# Mutating a minibinder against Zunongwangia adenylosuccinate lyase

The target was adenylosuccinate lyase from Zunongwangia, possibly just one domain of it.

Target sequence: MTMHAESRSNFCRLISENQTLPKLIQIIQQSSEYRLKAIVALEFYARDHWKEVISYSQVIIDISTSINSETEKRCIAKLLEKISEFQHLNSDFILSKHTLEKIASVSFGFLLDGSKTATKVFAMQSLFYVGFKIDWIHPELKAYLMQKSINSSAGFKSRSTKILKKLR

Starting binder: SMTPEERQEVREDALLKRLLNGVYIPPKVGSAEYVNKLEQLIQLDRQIRRARASGDEALVRRLEAKKRRVLKFLDRFEEYMERVRAQ

Modelled complex:
């Protein structure tokens, strides 16, 4: 792909004018009408700016308890998976037991409801990471995946098989 | 020197050209413009409510037309984001 010099200049100015994350959070919290769009933008923003987004983990977890649409579920499930992985791999980043249980509750909700495969895959991965700190999670996850994997989509089955091997 | 409105028009034109030509937009830049449009929509909704309360039907029609243009811009940007997400 090529860019004209003028387009590159405008592009650089757009980068320099950034209060994006605080504004997105404000919209998610205050506007039911544009909340979906703001959640989509948050997930898009997090792809390159995870270190900035991680500091809003509690806010993201709180938001997750009140979402309903499939698009919101997919975006939030992906963010919860990143939070769950980050807390597992980074001992300096500590979430309370209550917060980890909230992630687990939301993630099991996604597995048990009619969410699509991508959302369920993110959810089971979150449960895998959080389950190292909350002792009831891995047994419940294992039992559910063993039962459900038989009649599941290829994507669900692939991820569930990998997780079940690690839970042995 | 350009007014704030003229500067915004230049930014919008540049971003639209990139969206139409399939040029990669870094998530930080794209999200910032997307958020600016969301804030604009919130302000337009307030303005439309005030214009309706005052009975100014001509202003309502102008503000609603502007809102439709912002939503159309966002639709194109959302198509871009879905394409990038699938990668």
């Amino acid at each position: 792909m090529t860019m004209h010099a003028e387009s590159r200049s405008n592009f650089c100015r757009l980068i320099s004018e950034n209060q994006t994350l605080p504004k997105l959070i404000q919209i998610i919290q205050q506007s039911s009408e544009y909340r979906l769009k703001a959640i989509v933008a948050l997930e898009f923003y997090a792809r390159d700016h995870w270190k900035e987004v991680i500091s809003y983990s509690q806010v993201i977890i709180d938001i997750s308890t009140s979402i309903n649409s499939e698009t919101e579920k997919r975006c939030i499930a992906k963010l919860l998976e990143k939070i769950s992985e980050f807390q597992h791999l980074n001992s300096d980043f500590i979430l309370s037991k209550h917060t980890l249980e909230k992630i687990a509750s939301v993630s099991f909700g996604f597995l048990l409801d009619g969410s699509k495969t991508a959302t369920k895959v993110f959810a089971m991965q979150s449960l895998f990471y959080v389950g190292f700190k909350i002792d009831w999670i891995h047994p419940e996850l294992k039992a559910y995946l063993m039962q459900k994997s038989i009649n599941s989509s290829a994507g669900f089955k692939s991820r569930s098989t990998k997780i079940l091997k690690k839970l042995r | 020197s350009m007014t704030p409105e003229e500067r915004q028009e230049v930014r919008e034109d540049a971003l639209l050209k990139r969206l139409l030509n399939g040029v990669y937009i870094p998530p930080k830049v794209g999200s910032a413009e997307y958020v600016n449009k969301l804030e604009q929509l919130i302000q337009l909704d307030r303005q439309i409510r005030r214009a309706r309360a005052s009975g100014d039907e001509a202003l309502v029609r102008r503000l609603e037309a502007k809102k439709r243009r912002v939503l159309k811009f966002l639709d194109r940007f959302e198509e871009y984001m879905e394409r990038v997400r699938a990668q």

All structures and binding effects here were computed rather than measured, so they could be mistaken.

## Helix 2 and the flanking helices

The first candidate carried L38D. L38, in the binder's helix 2, had packed against target I27, Y34, K37 and A38. Compared with the starting sequence, the mutant showed a large loss of predicted affinity. It could not be placed reliably on the target, probably because a short, charged side chain is costly to bury in such a hydrophobic spot.

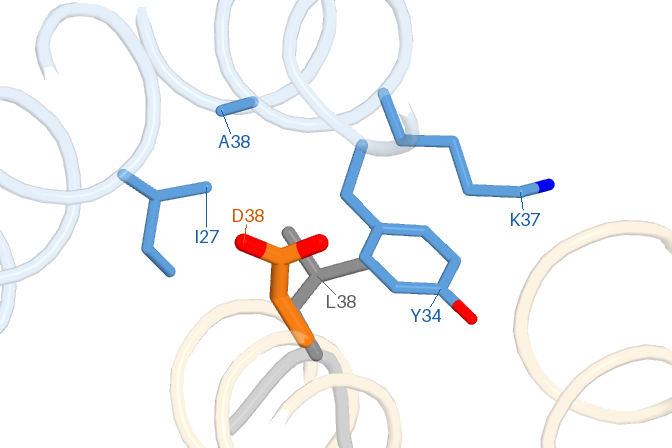
L38D laid onto the earlier pose beside target I27, Y34, K37 and A38, with the old side chain gray, the new one orange and target residues blue. These views use one predicted model apiece and draw its polar contacts as dashes; the text counts only contacts that most of the models share.

Next came E33W+L74V. Binder E33 in helix 2 had only grazed target L14, as L74 in helix 3 had grazed target K37. The modelled interface was plausibly more stable afterwards, and this became the parent sequence. The pose shifted: V74 packed on K37, W33 found no steady partner, and binder R11 left target L14. A better seating may explain the gain, but neither mutation was tested alone.

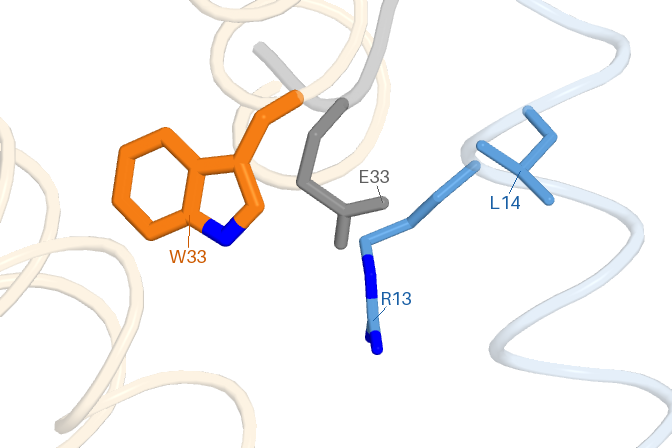
E33W with target R13 and L14.

K28Y+D45P changed two helix 2 residues. K28 had packed on target E17, Y45 and H49 and formed a salt bridge with E52, while D45 had packed on and hydrogen-bonded to target Y34. The predicted call was sharply reduced binding. Y28 lay against target I15, Y45, D48 and H49 without the salt bridge, and P45 had no lasting contact. Either loss could have mattered, and proline also tends to disrupt a helix.

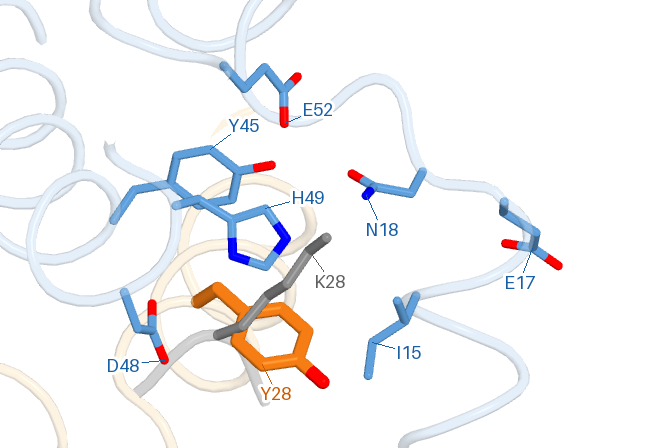
K28Y among target I15, Y45, D48, H49 and E52.

R85A shortened a helix 3 arginine that had packed on target R47, close to the positive charges of both R47 and target R74. Against the parent sequence, the binder lost predicted affinity. A85 hardly reached R47, which suggested that the long side chain's contact had been worth more than any relief from repulsion.

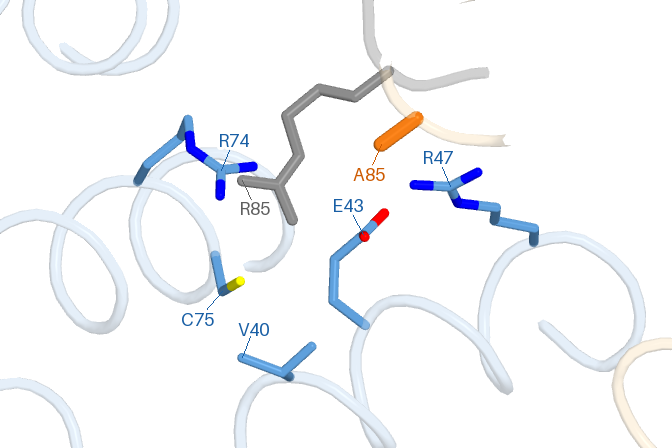
R85A near target V40, E43, R47 and R74.

D45N+F77L altered the binder's hydrogen-bond partner for target Y34, along with a helix 3 phenylalanine that had brushed target F44. The resulting interface was plausibly much less stable in the model. N45 hydrogen-bonded to target E33 and Y34 but no longer packed on the tyrosine, and L77 had no steady contact. Binder K28 also came off target Y45. The lost packing may have outweighed the new polar contacts, which included a salt bridge from binder K67 to target E33.

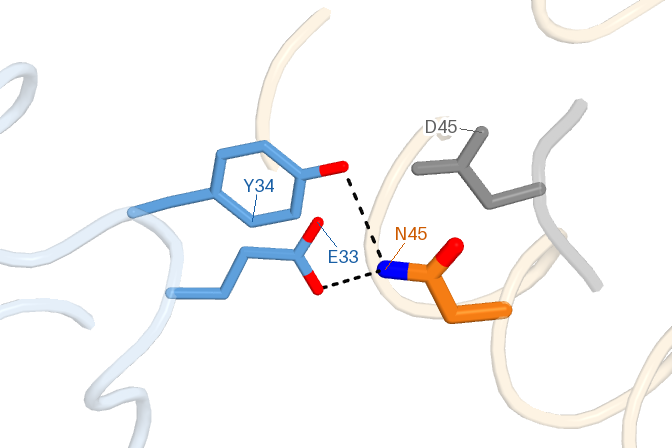
D45N with target E33 and Y34.

In L15R+Y34P, the binder's L15 in helix 1 had had no consistent target contact, whereas its Y34 in helix 2 had rested on target K37 and A41. The prediction was far weaker binding, with no dependable pose. Proline was the likelier culprit, since it removed an aromatic contact and a backbone NH from the main binding helix, though L15R could have contributed.

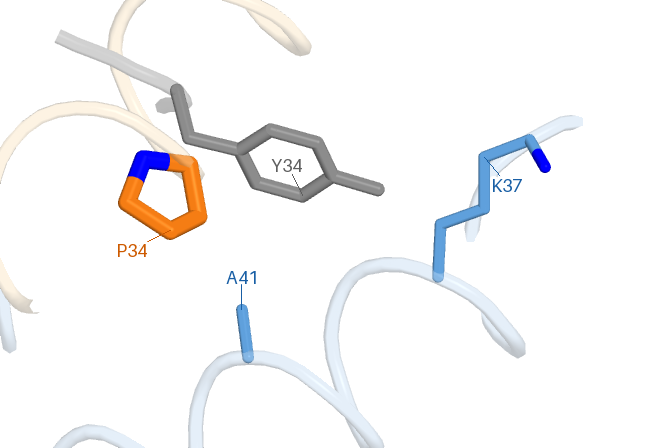
Y34P beside target K37 and A41.

K28R+V35I made two conservative swaps in helix 2. K28 had held target E17, Y45, H49 and E52, and V35 had packed on target K23 and L24. Relative to the parent sequence, predicted affinity fell steeply. Yet R28 kept the E52 salt bridge and the packing on Y45 and H49, giving up E17 but adding a hydrogen bond to Y45. I35 kept both partners and added target T20. The contacts did not explain a drop this large.

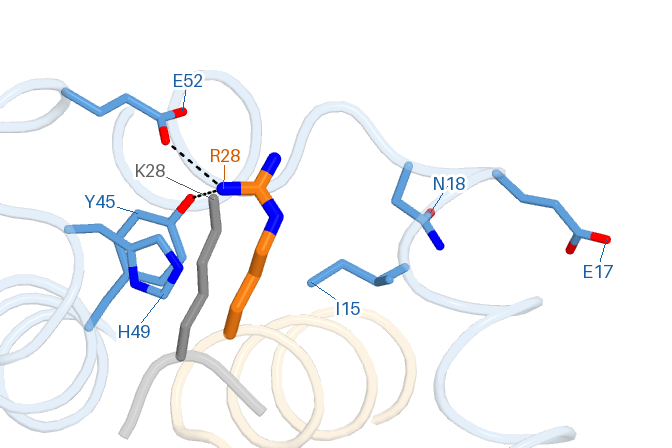
K28R among target E17, Y45, H49 and E52.

V35L+E39V changed two residues a helical turn apart. Both had packed on target K23, with V35 also touching target L24 and E39 making a salt bridge to the lysine. The computed interface was plausibly far less stable, and no reliable pose emerged. Valine could not have kept the salt bridge, and leucine may have crowded the site. Crowding would also fit the isoleucine candidate, but position 35 was never changed alone.

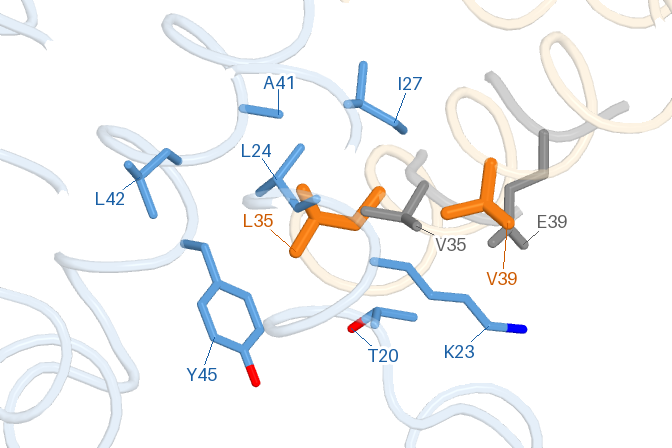
V35L+E39V near target T20, K23, L24 and I27.

K67F+M81E was confined to helix 3, where K67 had just skimmed target Y34 and M81 had packed on target F44. The call was a severe reduction in predicted binding, again without a trustworthy pose. A carboxylate is a poor substitute for methionine against a phenyl ring, so M81E was the natural suspect, although its effect could not be separated from that of K67F.

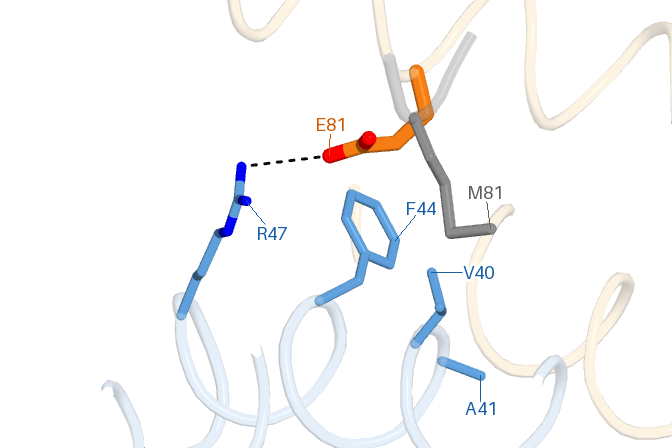
M81E near target V40, A41, F44 and R47.

S31L enlarged a helix 2 serine that had sat against target Y45. The binder showed essentially the same predicted affinity as the parent sequence, and the mutation was not kept. L31 packed on target A41 as well as Y45, and binder I42 picked up target S31. However, binder P27 left target D48 and binder Y34 left target K37, so the gains and losses may have cancelled.

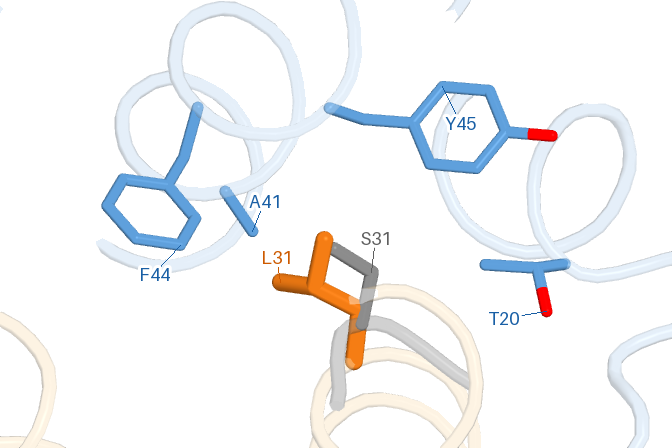
S31L with target T20, A41, F44 and Y45.

## Helix 1, the loop and the neighbouring helix 2 surface

V23G removed the side chain of a binder loop residue that had made no steady target contact. The predicted interface was plausibly more stable, and this candidate became the parent sequence. G23 itself only brushed target H4. In helix 1, binder Q8 gained a hydrogen bond to the backbone of target L14, and binder E12 packed on target L14 and I15. Glycine allows backbone angles that valine resists, so it may have let the helices settle more comfortably.

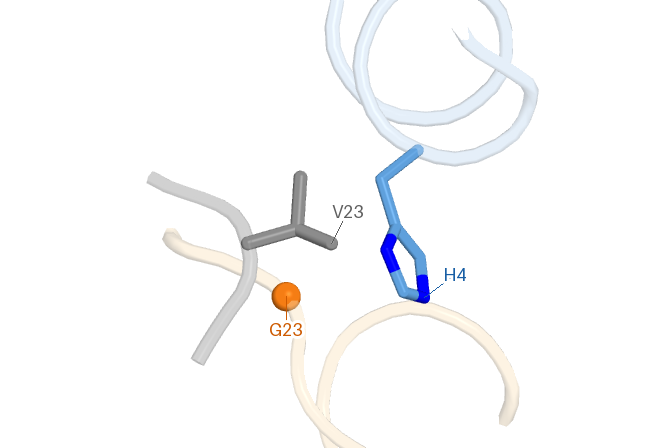
V23G near target H4.

R11H replaced a helix 1 arginine that, in this parent sequence, again packed on target L14. It was predicted to do little or nothing to binding and was not carried forward. H11 barely met target S7, and the newly gained contacts of binder Q8 and E12 disappeared. Those contacts therefore seemed dispensable, and were unlikely to be the whole reason V23G had helped.

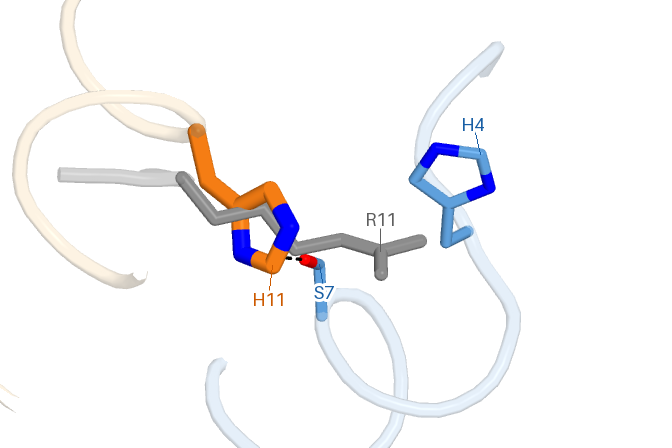
R11H near target H4 and S7, with the old binder laid onto the new pose.

L15E+S31L paired a helix 1 mutation with the leucine tried earlier. Binder L15 had by now been packing on target S7, N10 and F11, and binder S31 on target Y45. This binder gained predicted affinity over the parent sequence and replaced it. In a shifted pose, E15 had no steady contact, while L31 reached target T20, L24, A41 and Y45. Binder P27 also settled on Y45 and H49, and binder E12 on F11.

Releasing helix 1 may have let the leucine sit deeper in this largely nonpolar patch. Still, S31L alone had been neutral in an earlier background and L15E was never tested alone, so the credit belonged to the pair.

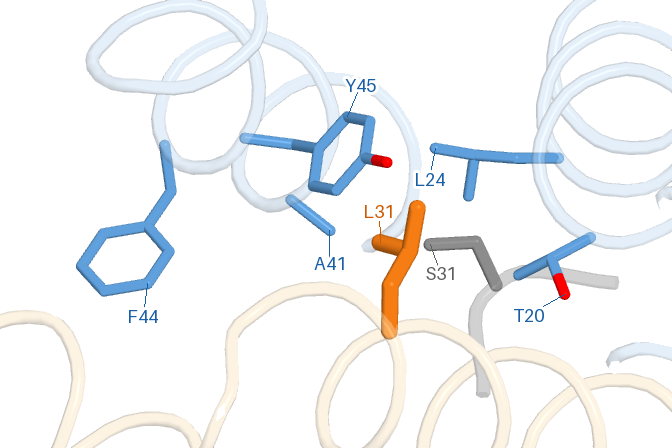
S31L among target T20, L24, A41, F44 and Y45.

## The central hydrophobic face and its edges

L38Q put a neutral polar side chain where the binder's leucine had packed on target I27, K37 and A38. The modelled interface was plausibly much less stable. Q38 touched target I27 and Y34 in a shifted pose, while binder I42 lost I27 and binder Y80 lost target F44. New helix 1 contacts did not compensate. Taken with L38D, this suggested that the site disfavored polarity even without a charge.

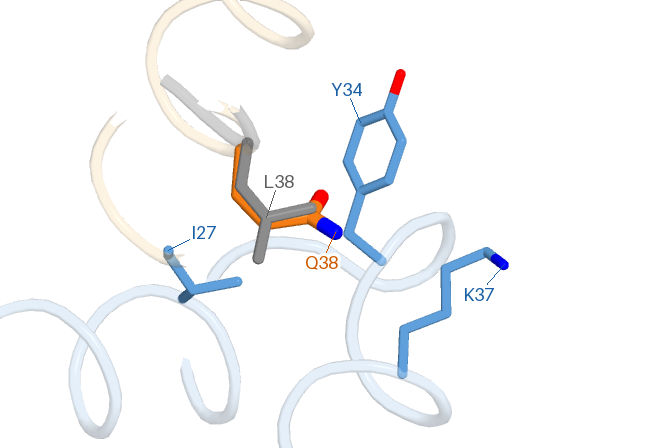
L38Q near target I27, Y34 and K37, with the old binder laid onto the new pose.

R85F revisited the helix 3 arginine. By this point it had a salt bridge to target E43, a hydrogen bond to the backbone of target V40, and packing on target F44 and R47, despite sharing R47's charge. The predicted call was reduced binding. F85 packed on F44 and hydrogen-bonded to R47 through its backbone, but the side-chain polar bonds were gone. The pose moved, and binder P27 left target Y45 and H49. With alanine also disfavored, the position appeared to need both reach and a polar tip.

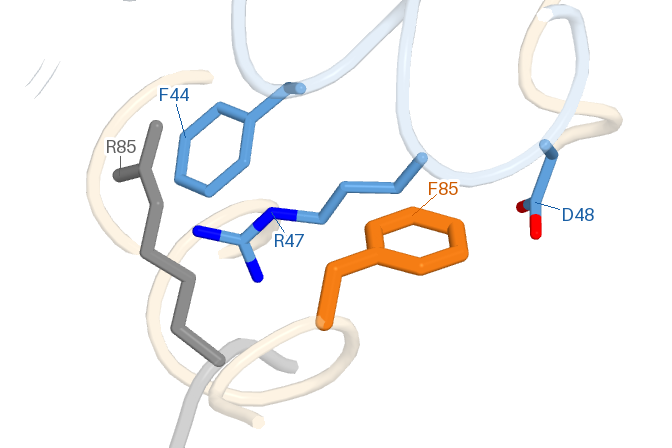
R85F near target F44, R47 and D48, with the old binder laid onto the new pose.

L31G+A32G stripped two adjacent helix 2 side chains. L31 had packed on target T20, L24, A41 and Y45, and A32 on target F11, I15 and T20. Compared with the parent sequence, the binder showed a large loss of predicted affinity. The glycines only skimmed T20, with G32 also grazing target E17. As the pose shifted, binder P27 lost Y45 and H49, and binder K28 lost its salt bridge to target E52. The pair probably both emptied the patch and loosened the helix.

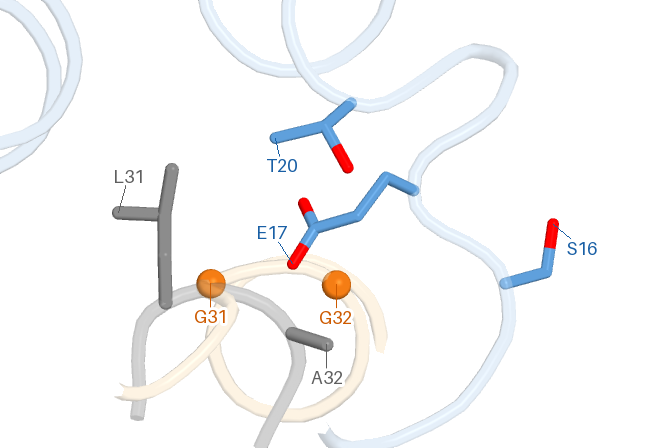
L31G+A32G near target S16, E17 and T20, with the old binder laid onto the new pose.

## The overall interface

The best design came from the L15E+S31L candidate and carried L15E+V23G+S31L+E33W+L74V in all. It was predicted to bind far better than the start, with a confidently modelled interface.

Its sequence: SMTPEERQEVREDAELKRLLNGGYIPPKVGLAWYVNKLEQLIQLDRQIRRARASGDEALVRRLEAKKRRVLKFVDRFEEYMERVRAQ

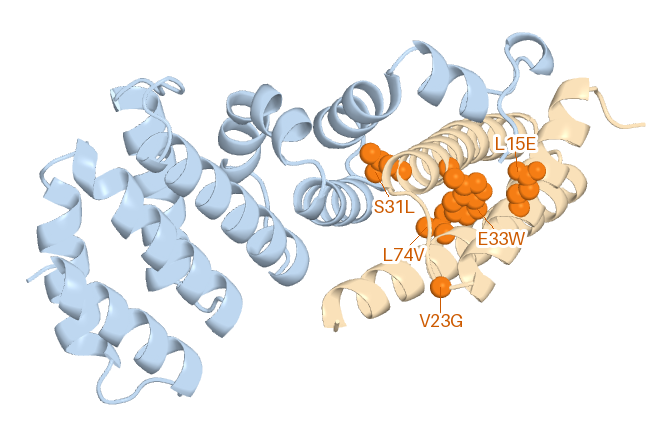
The final complex, with the target pale blue, the binder pale orange and the side chains that differ from the start as orange spheres.

## What the predictions favored for this target

The predictions favored a nonpolar face on binder helix 2. The clearest case was L38 against target I27, K37 and A38, where both polar replacements were very costly. Binder L31 and A32 covered the patch around target T20, binder Y34 lay on target K37 and A41, and V35 sat on target L24. From helix 3, Y80, M81 and V84 packed on target F44.

At the edges, the favored binder residues were polar: K28 pairing with target E52, D45 hydrogen-bonding to target Y34, and R85 reaching target E43. Of these, only R85 was tested alone. Glycine was favored at binder loop position 23, while position 11 tolerated histidine and position 15 did not need to contact the target.

The predictions argued against polar side chains at binder position 38 and against alanine or phenylalanine at 85. On the weaker evidence of paired mutations, they also disfavored proline or consecutive glycines in helix 2, larger side chains at 35, and an acid facing target F44.